The target is a response regulatory domain-containing protein from Salinarimonas, and the sequence used may represent a single domain. The binding site is mostly helical, with a few loop residues. The binder is a 63-residue minibinder.

Target sequence: MNTVLLVDADVIVRNQLAEFLRECGLRVVEASSAEEARTFLAEAALGIDVVLVDARLPGTETAFALRGFVASAHPEATVILAGSLDKAVDHAADLCEDGPDMPKPYDPKSVLDRIKRLRAERDRES

Starting binder sequence: MSEAERALEELAEIASRLVSSGRISPPRARLYLFFAAIEILRGEDPREVYRRVSRILRERYGQ

All structures and outcomes here are computed predictions, not measurements.

## Trial 1

R30F/Y32T/F34L alters the binder's second helix. The starting design has no reliable pose, so the old contacts are unknown. The predicted interaction with the target benefits, and this variant becomes the running best. Phe30 rests against target Tyr106, Val111 and Arg114, Leu34 meets Gln16, and Thr32 only grazes Val89. The aromatic ring may provide a hydrophobic anchor, although no swap can be credited individually.

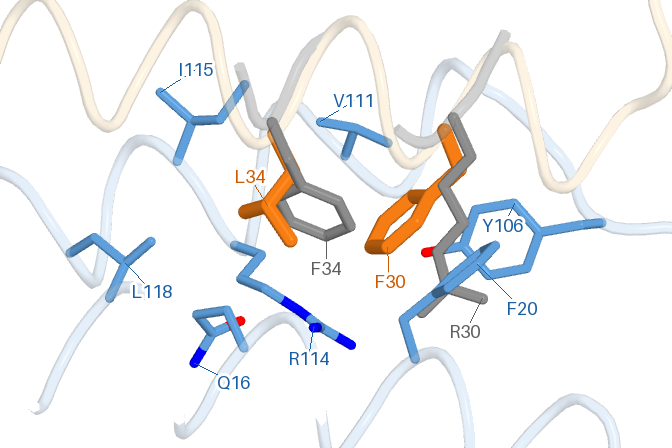
R30F and F34L near target Gln16, Tyr106, Val111 and Arg114, with old side chains gray, new ones orange and target residues blue. Dashes in these pictures mark polar contacts in a single prediction; the discussion ignores those that don't recur across predictions.

## Trial 2

I38L/R52F replaces an isoleucine touching target Ile12 and Gln16 and an arginine salt-bridged to Asp86. Predicted recognition of the target is far poorer than in the running best. No dependable pose remains. Either the lost charge or the altered branching could be responsible.

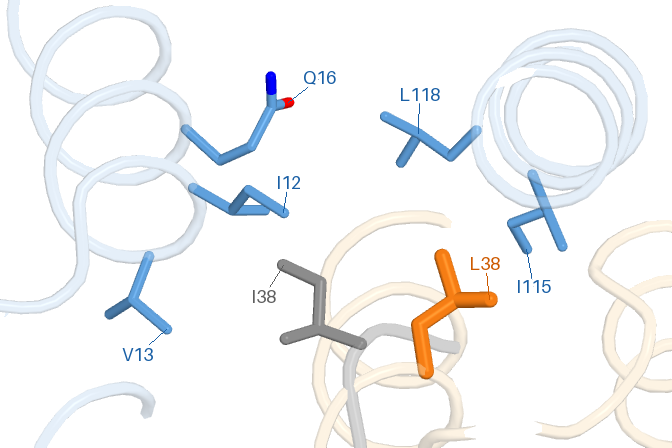
I38L, overlaid on the earlier pose, near target Ile12 and Gln16.

## Trial 3

R28W/F35L changes two well-connected residues. Arg28 pairs with target Asp90, Asp94 and Glu97 and touches Ala93, while Phe35 lies against Val13, Gln16, Leu17, Leu85 and Val89. Together the swaps are a major setback for predicted binding, leaving the pose uncertain. Tryptophan cannot form salt bridges, and leucine probably fills the hydrophobic pocket less completely.

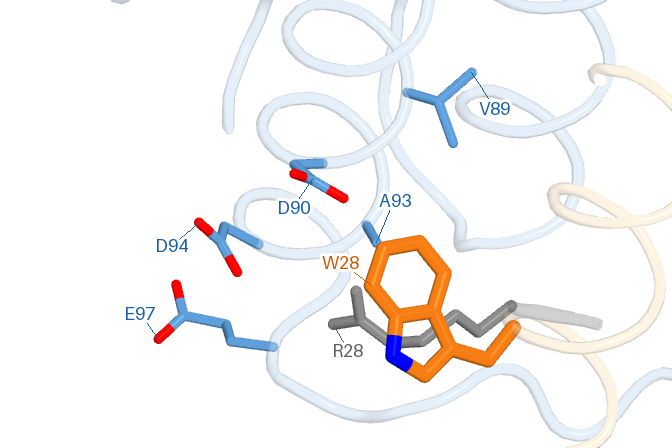
R28W beside target Asp90, Asp94 and Glu97.

## Trial 4

E39R replaces a glutamate that touches target Leu85 and sits near the like-charged Asp86. The binder's predicted hold tightens, and the swap is kept. Arg39 retains the Leu85 contact and pairs with Asp86, apparently turning repulsion into attraction.

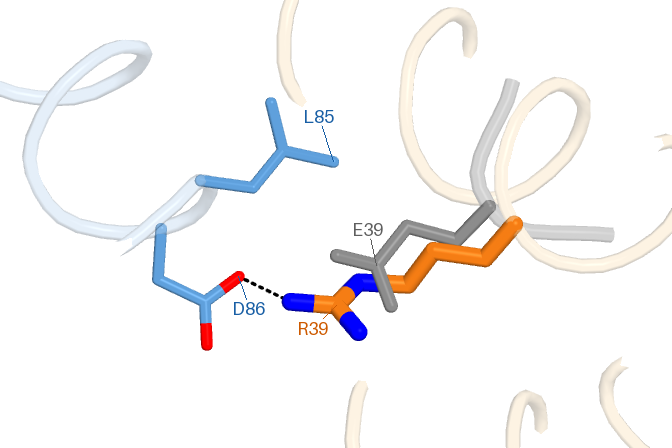
E39R beside target Leu85 and Asp86.

## Trial 5

E9G/L34Y/R39Y spans the first two helices. Glu9 brushes target Leu112, Leu34 lightly contacts Gln16, Ile115 and Leu118, and Arg39 engages Leu85 and Asp86. The variant is predicted to be a much worse binder than the running best, and its placement is unreliable. Tyr39 forfeits the salt bridge, but a helix-weakening glycine or a bulkier residue 34 could also contribute.

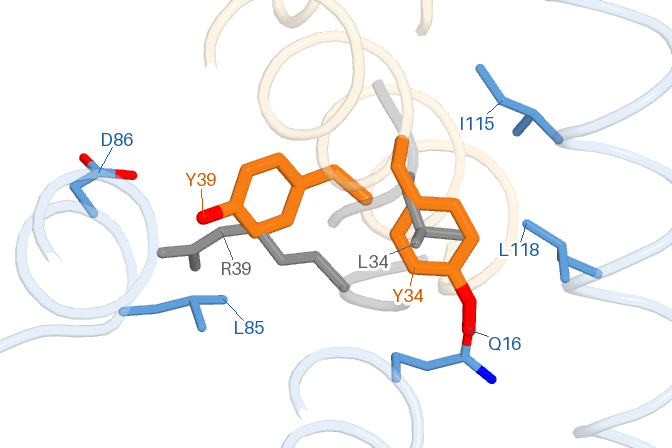
L34Y and R39Y near target Gln16, Leu85, Asp86 and Ile115.

## Trial 6

L31V shortens a second-helix side chain touching target Leu17, Phe20, Val89 and Ala92. The modelled interaction benefits, giving a new running best. Val31 keeps only Phe20 and Val89, and binder Ile38 loses touch with target Ile12. The contacts do not explain the gain, though a compact residue may let the helix seat more comfortably.

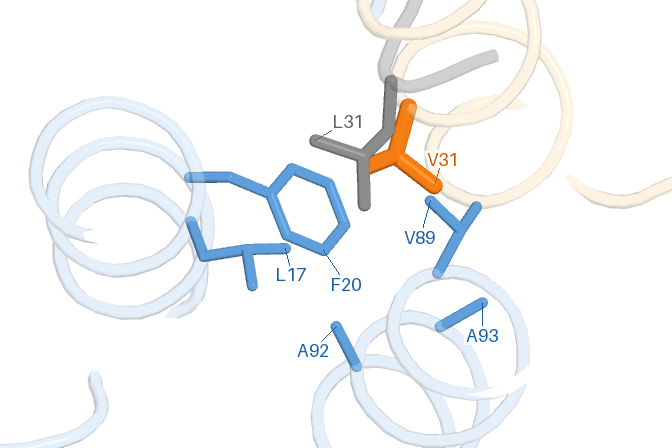
L31V among target Leu17, Phe20, Val89 and Ala92.

## Trial 7

In R28K/F30R/L34F, the outgoing Arg28 engages the target's acidic cluster (Asp90, Asp94 and Glu97), Phe30 contacts Phe20, Tyr106, Val111 and Arg114, and Leu34 touches Arg114. Computed recognition is much poorer than in the running best, with no trustworthy pose. Positions 30 and 34 revert to their starting residues, probably undoing useful packing, but the lysine may share the blame.

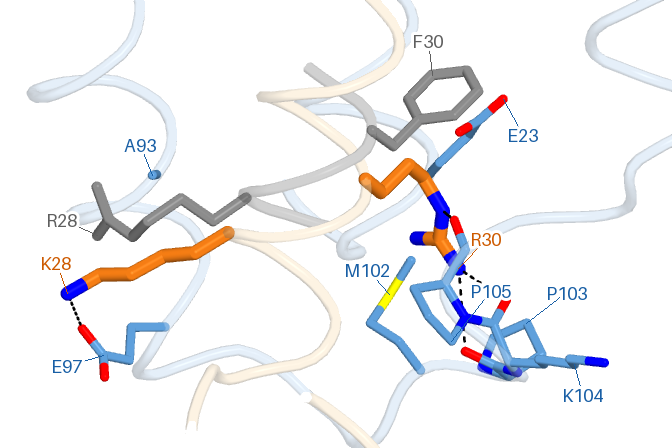
F30R and R28K near target Glu23, Ala93, Glu97 and Met102.

## Trial 8

M1E/R42M changes the binder's first residue, which has no consistent target contact, and a second-helix arginine paired with target Asp10. The change is roughly neutral for predicted binding and is not retained. Glu1 likewise makes no lasting contact, while Met42 skims target Asp10 and Val13. This salt bridge appears dispensable.

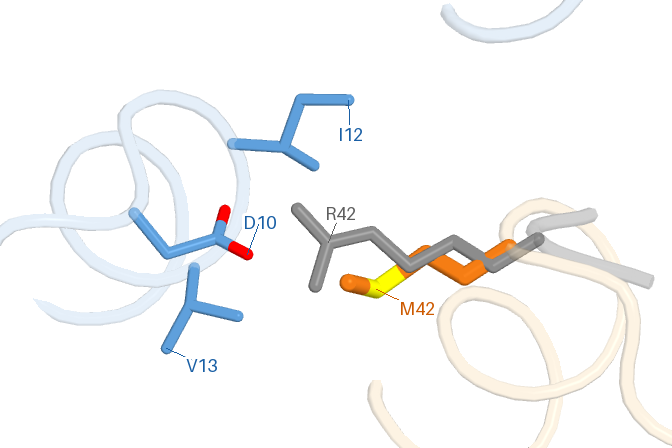
R42M near target Asp10, Ile12 and Val13.

## Trial 9

I38M replaces the second-helix isoleucine resting on target Gln16. The predicted hold becomes far looser, and the pose is no longer reliable. That modest contact hardly explains so large a loss. Since the Leu38 variant also fares badly, isoleucine's rigid, β-branched shape may matter more than hydrophobicity alone.

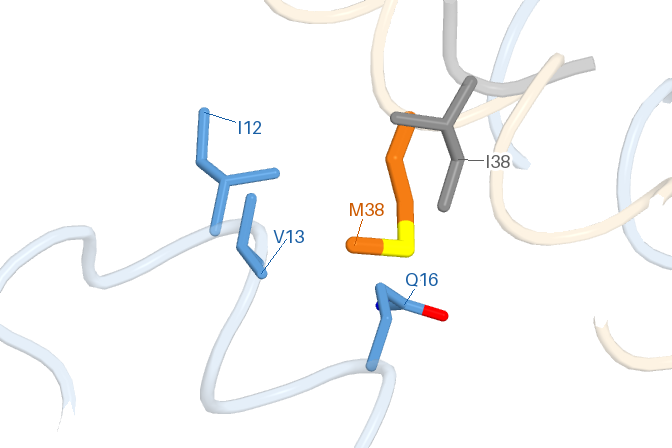
I38M near target Ile12, Val13 and Gln16.

## Trial 10

R39I removes the arginine that touches target Leu85 and pairs with Asp86. The variant is expected to bind much worse than the running best. Ile39 still reaches Leu85, but the salt bridge is gone. Binder Ser25, Arg28 and Phe35 also lose contacts with target Glu97, Asp90 and Val13, respectively, suggesting that the charge helps position the whole helix.

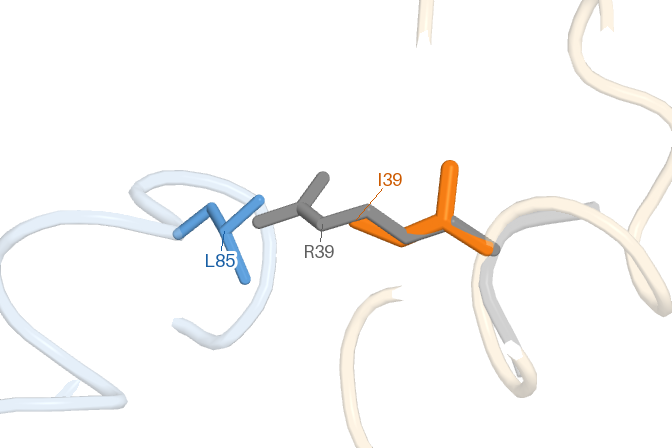
R39I beside target Leu85, with the old binder overlaid on the new pose.

## Trial 11

P27Q/R39E replaces a proline early in the second helix, lying against target Phe20, Cys96 and Tyr106, and the arginine engaging Leu85 and Asp86. The predicted interaction suffers. Gln27 preserves the proline's contacts, whereas Glu39 scarcely reaches Leu85, and binder Phe35 separates from target Gln16. Losing the Asp86 pairing is the likelier cause.

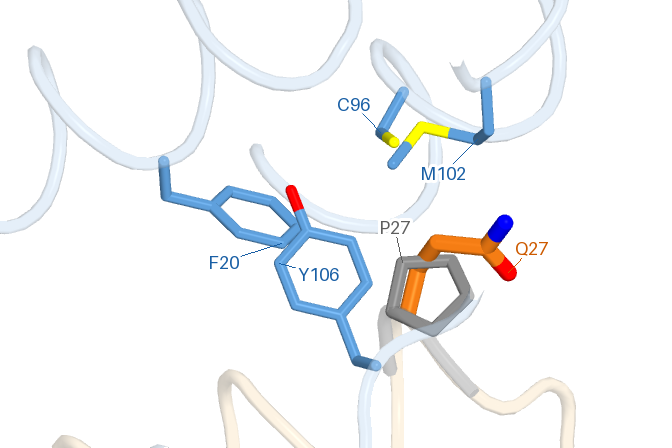
P27Q near target Phe20, Cys96 and Tyr106.

## Trial 12

R28K/L41Q/R42Y alters both ends of the second helix. Arg28 binds the target's acidic cluster, Leu41 contacts Leu118, Arg119 and Arg122, and Arg42 pairs with Asp10. Modelled recognition falls far below that of the running best.

Lys28 still touches target Ala93 but pairs only with Asp94. Gln41 retains only Arg122, including a backbone hydrogen bond, while Tyr42 hydrogen-bonds to Asp10 and touches Ile12. Binder Ser25, Pro26 and Phe35 also shed contacts. Lysine probably cannot span several carboxylates as arginine does, though the lost leucine packing may matter too.

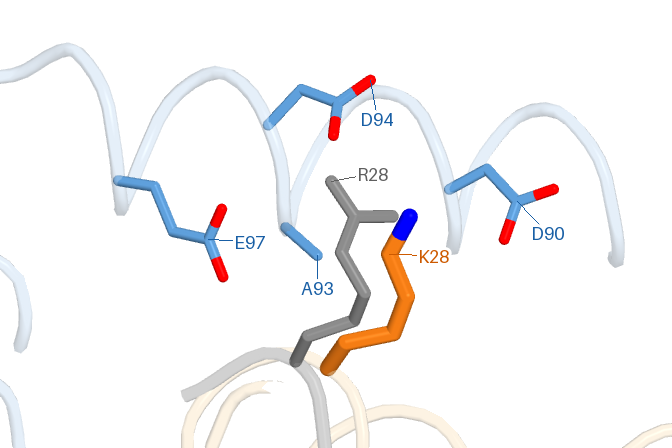
R28K beside target Asp90, Asp94 and Glu97.

## Trial 13

L8M/F30L changes a first-helix leucine touching target Leu112 and the ring lying against Phe20, Tyr106, Val111 and Arg114. The pair is a severe setback for predicted binding and yields no credible pose. Leucine may be too small to replace the aromatic ring, although Met8 is not tested separately.

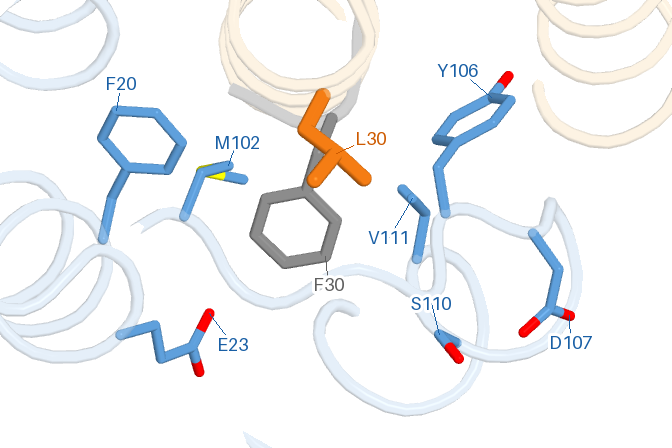
F30L near target Phe20, Tyr106 and Val111.

## Trial 14

V31M/R39E replaces the valine touching target Phe20 and Val89 and the arginine engaging Leu85 and Asp86. The computed hold is much looser. Both new residues keep their hydrophobic partners, but the salt bridge disappears. Binder Phe35 shifts from target Val13 and Gln16 toward Asp86, Ile38 reaches Leu85, and Ser25 leaves Glu97. The loss exceeds that of trial 11, which shares R39E, hinting that the longer Met31 displaces the helix.

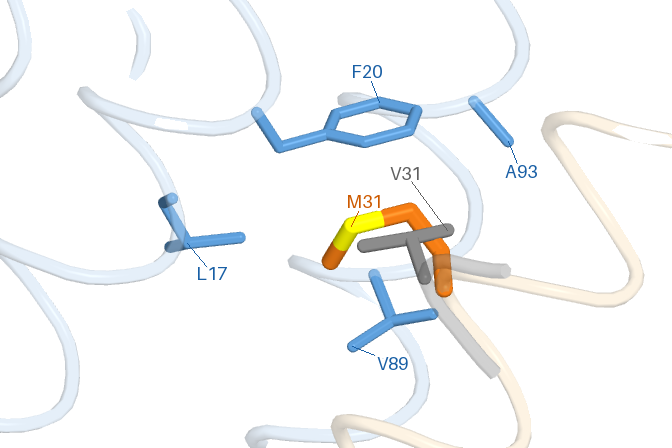
V31M among target Leu17, Phe20 and Val89.

## Trial 15

R28L changes only the arginine that touches target Ala93 and bridges the acidic cluster. The variant is predicted to bind far worse than the running best, with no convincing pose. A nonpolar side chain presumably leaves those carboxylates without a partner.

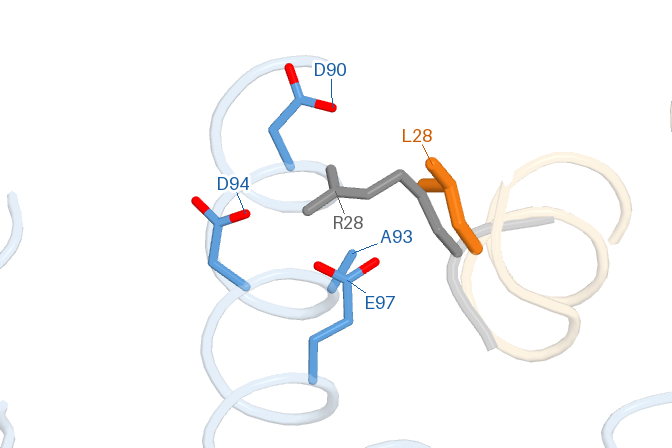
R28L, overlaid on the earlier pose, near target Asp90, Asp94 and Glu97.

## Trial 16

R28E reverses the charge facing target Asp90, Asp94 and Glu97. The predicted interaction suffers greatly, and the pose is again uncertain. Glutamate likely adds repulsion, although the leucine result suggests that losing arginine is enough.

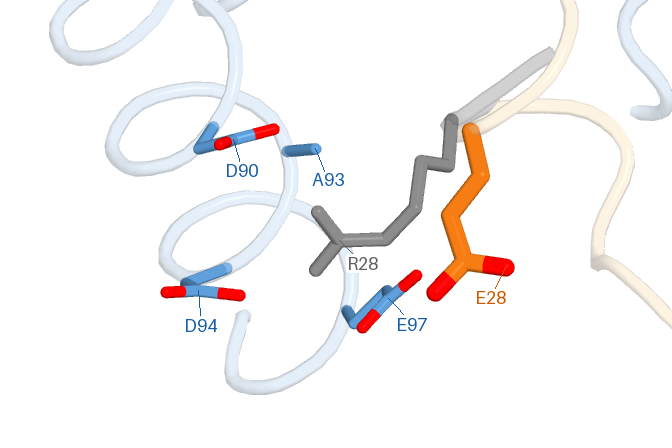
R28E, overlaid on the earlier pose, near target Asp90, Asp94 and Glu97.

## Trial 17

L8I/L33T replaces a first-helix leucine touching target Leu112 and a second-helix leucine touching Pro108 and Val111. Predicted recognition improves over the running best, and both swaps are kept. Ile8 still meets Leu112, Thr33 contacts only Val111, and binder Ala12 now reaches target Pro108. The smaller residue 33 may let the first helix approach, but the two effects cannot be separated.

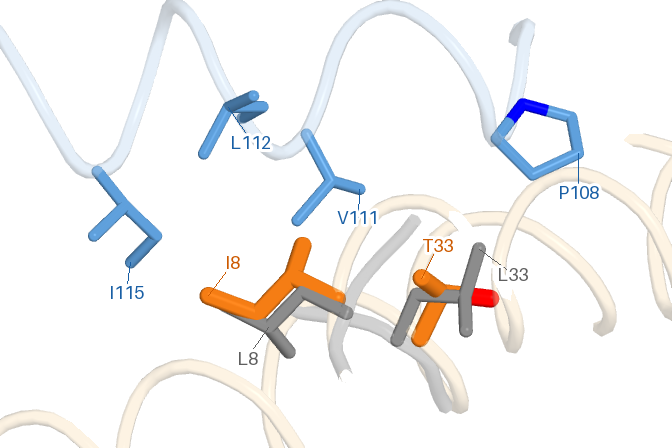
L33T and L8I near target Pro108, Val111 and Leu112.

## Trial 18

T33F enlarges the residue resting on target Val111. It is a large setback for predicted binding. Phe33 keeps Val111 and adds Tyr106, so the contacts alone do not explain the loss. Crowding is plausible, consistent with the gain when threonine replaces leucine.

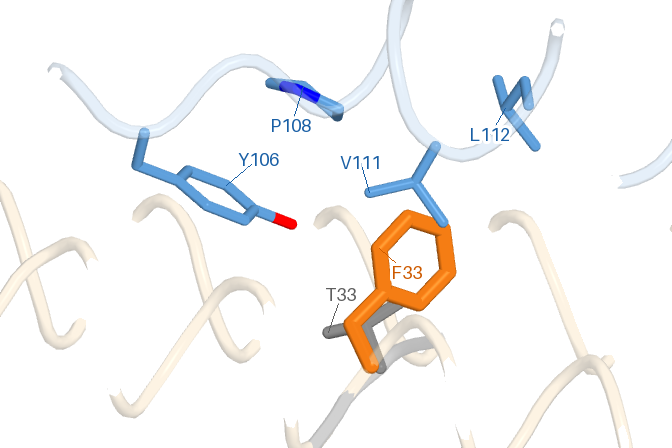
T33F near target Tyr106, Pro108 and Val111.

## The resulting design

The best design is that of trial 17, carrying L8I/R30F/L31V/Y32T/L33T/F34L/E39R. It is predicted to bind far better than the starting design, through a confidently modelled interface.

Final binder sequence: MSEAERAIEELAEIASRLVSSGRISPPRAFVTTLFAAIRILRGEDPREVYRRVSRILRERYGQ

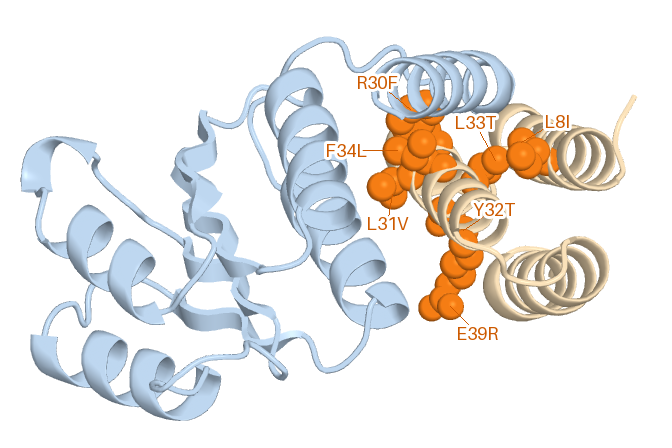
The final complex, with the target pale blue, the binder pale orange and changed side chains as orange spheres.

The predictions favor a binder whose second helix combines positive charges with closely fitted hydrophobic residues. Arginine is preferred at position 28, facing target Asp90, Asp94 and Glu97, and at 39, facing Asp86. Binder Arg52 and Arg60 add salt bridges to target Asp86 and Asp90, though neither is tested alone, while Arg42 appears replaceable.

Phenylalanine seems to suit position 30, against target Phe20 and Tyr106, and position 35, against Val13, Leu17, Leu85 and Val89, although this evidence comes from combined swaps. The same caveat applies to Leu34 and Leu41, which line the target helix running from Val111 to Arg119, and to Ile8 beside target Leu112. Compact, β-branched residues are favored at binder positions 31 (valine), 33 (threonine) and 38 (isoleucine). The changes to avoid are neutral or acidic residues at 28 and 39, probably lysine at 28, longer chains at 31 and 38, and aromatic bulk at 33.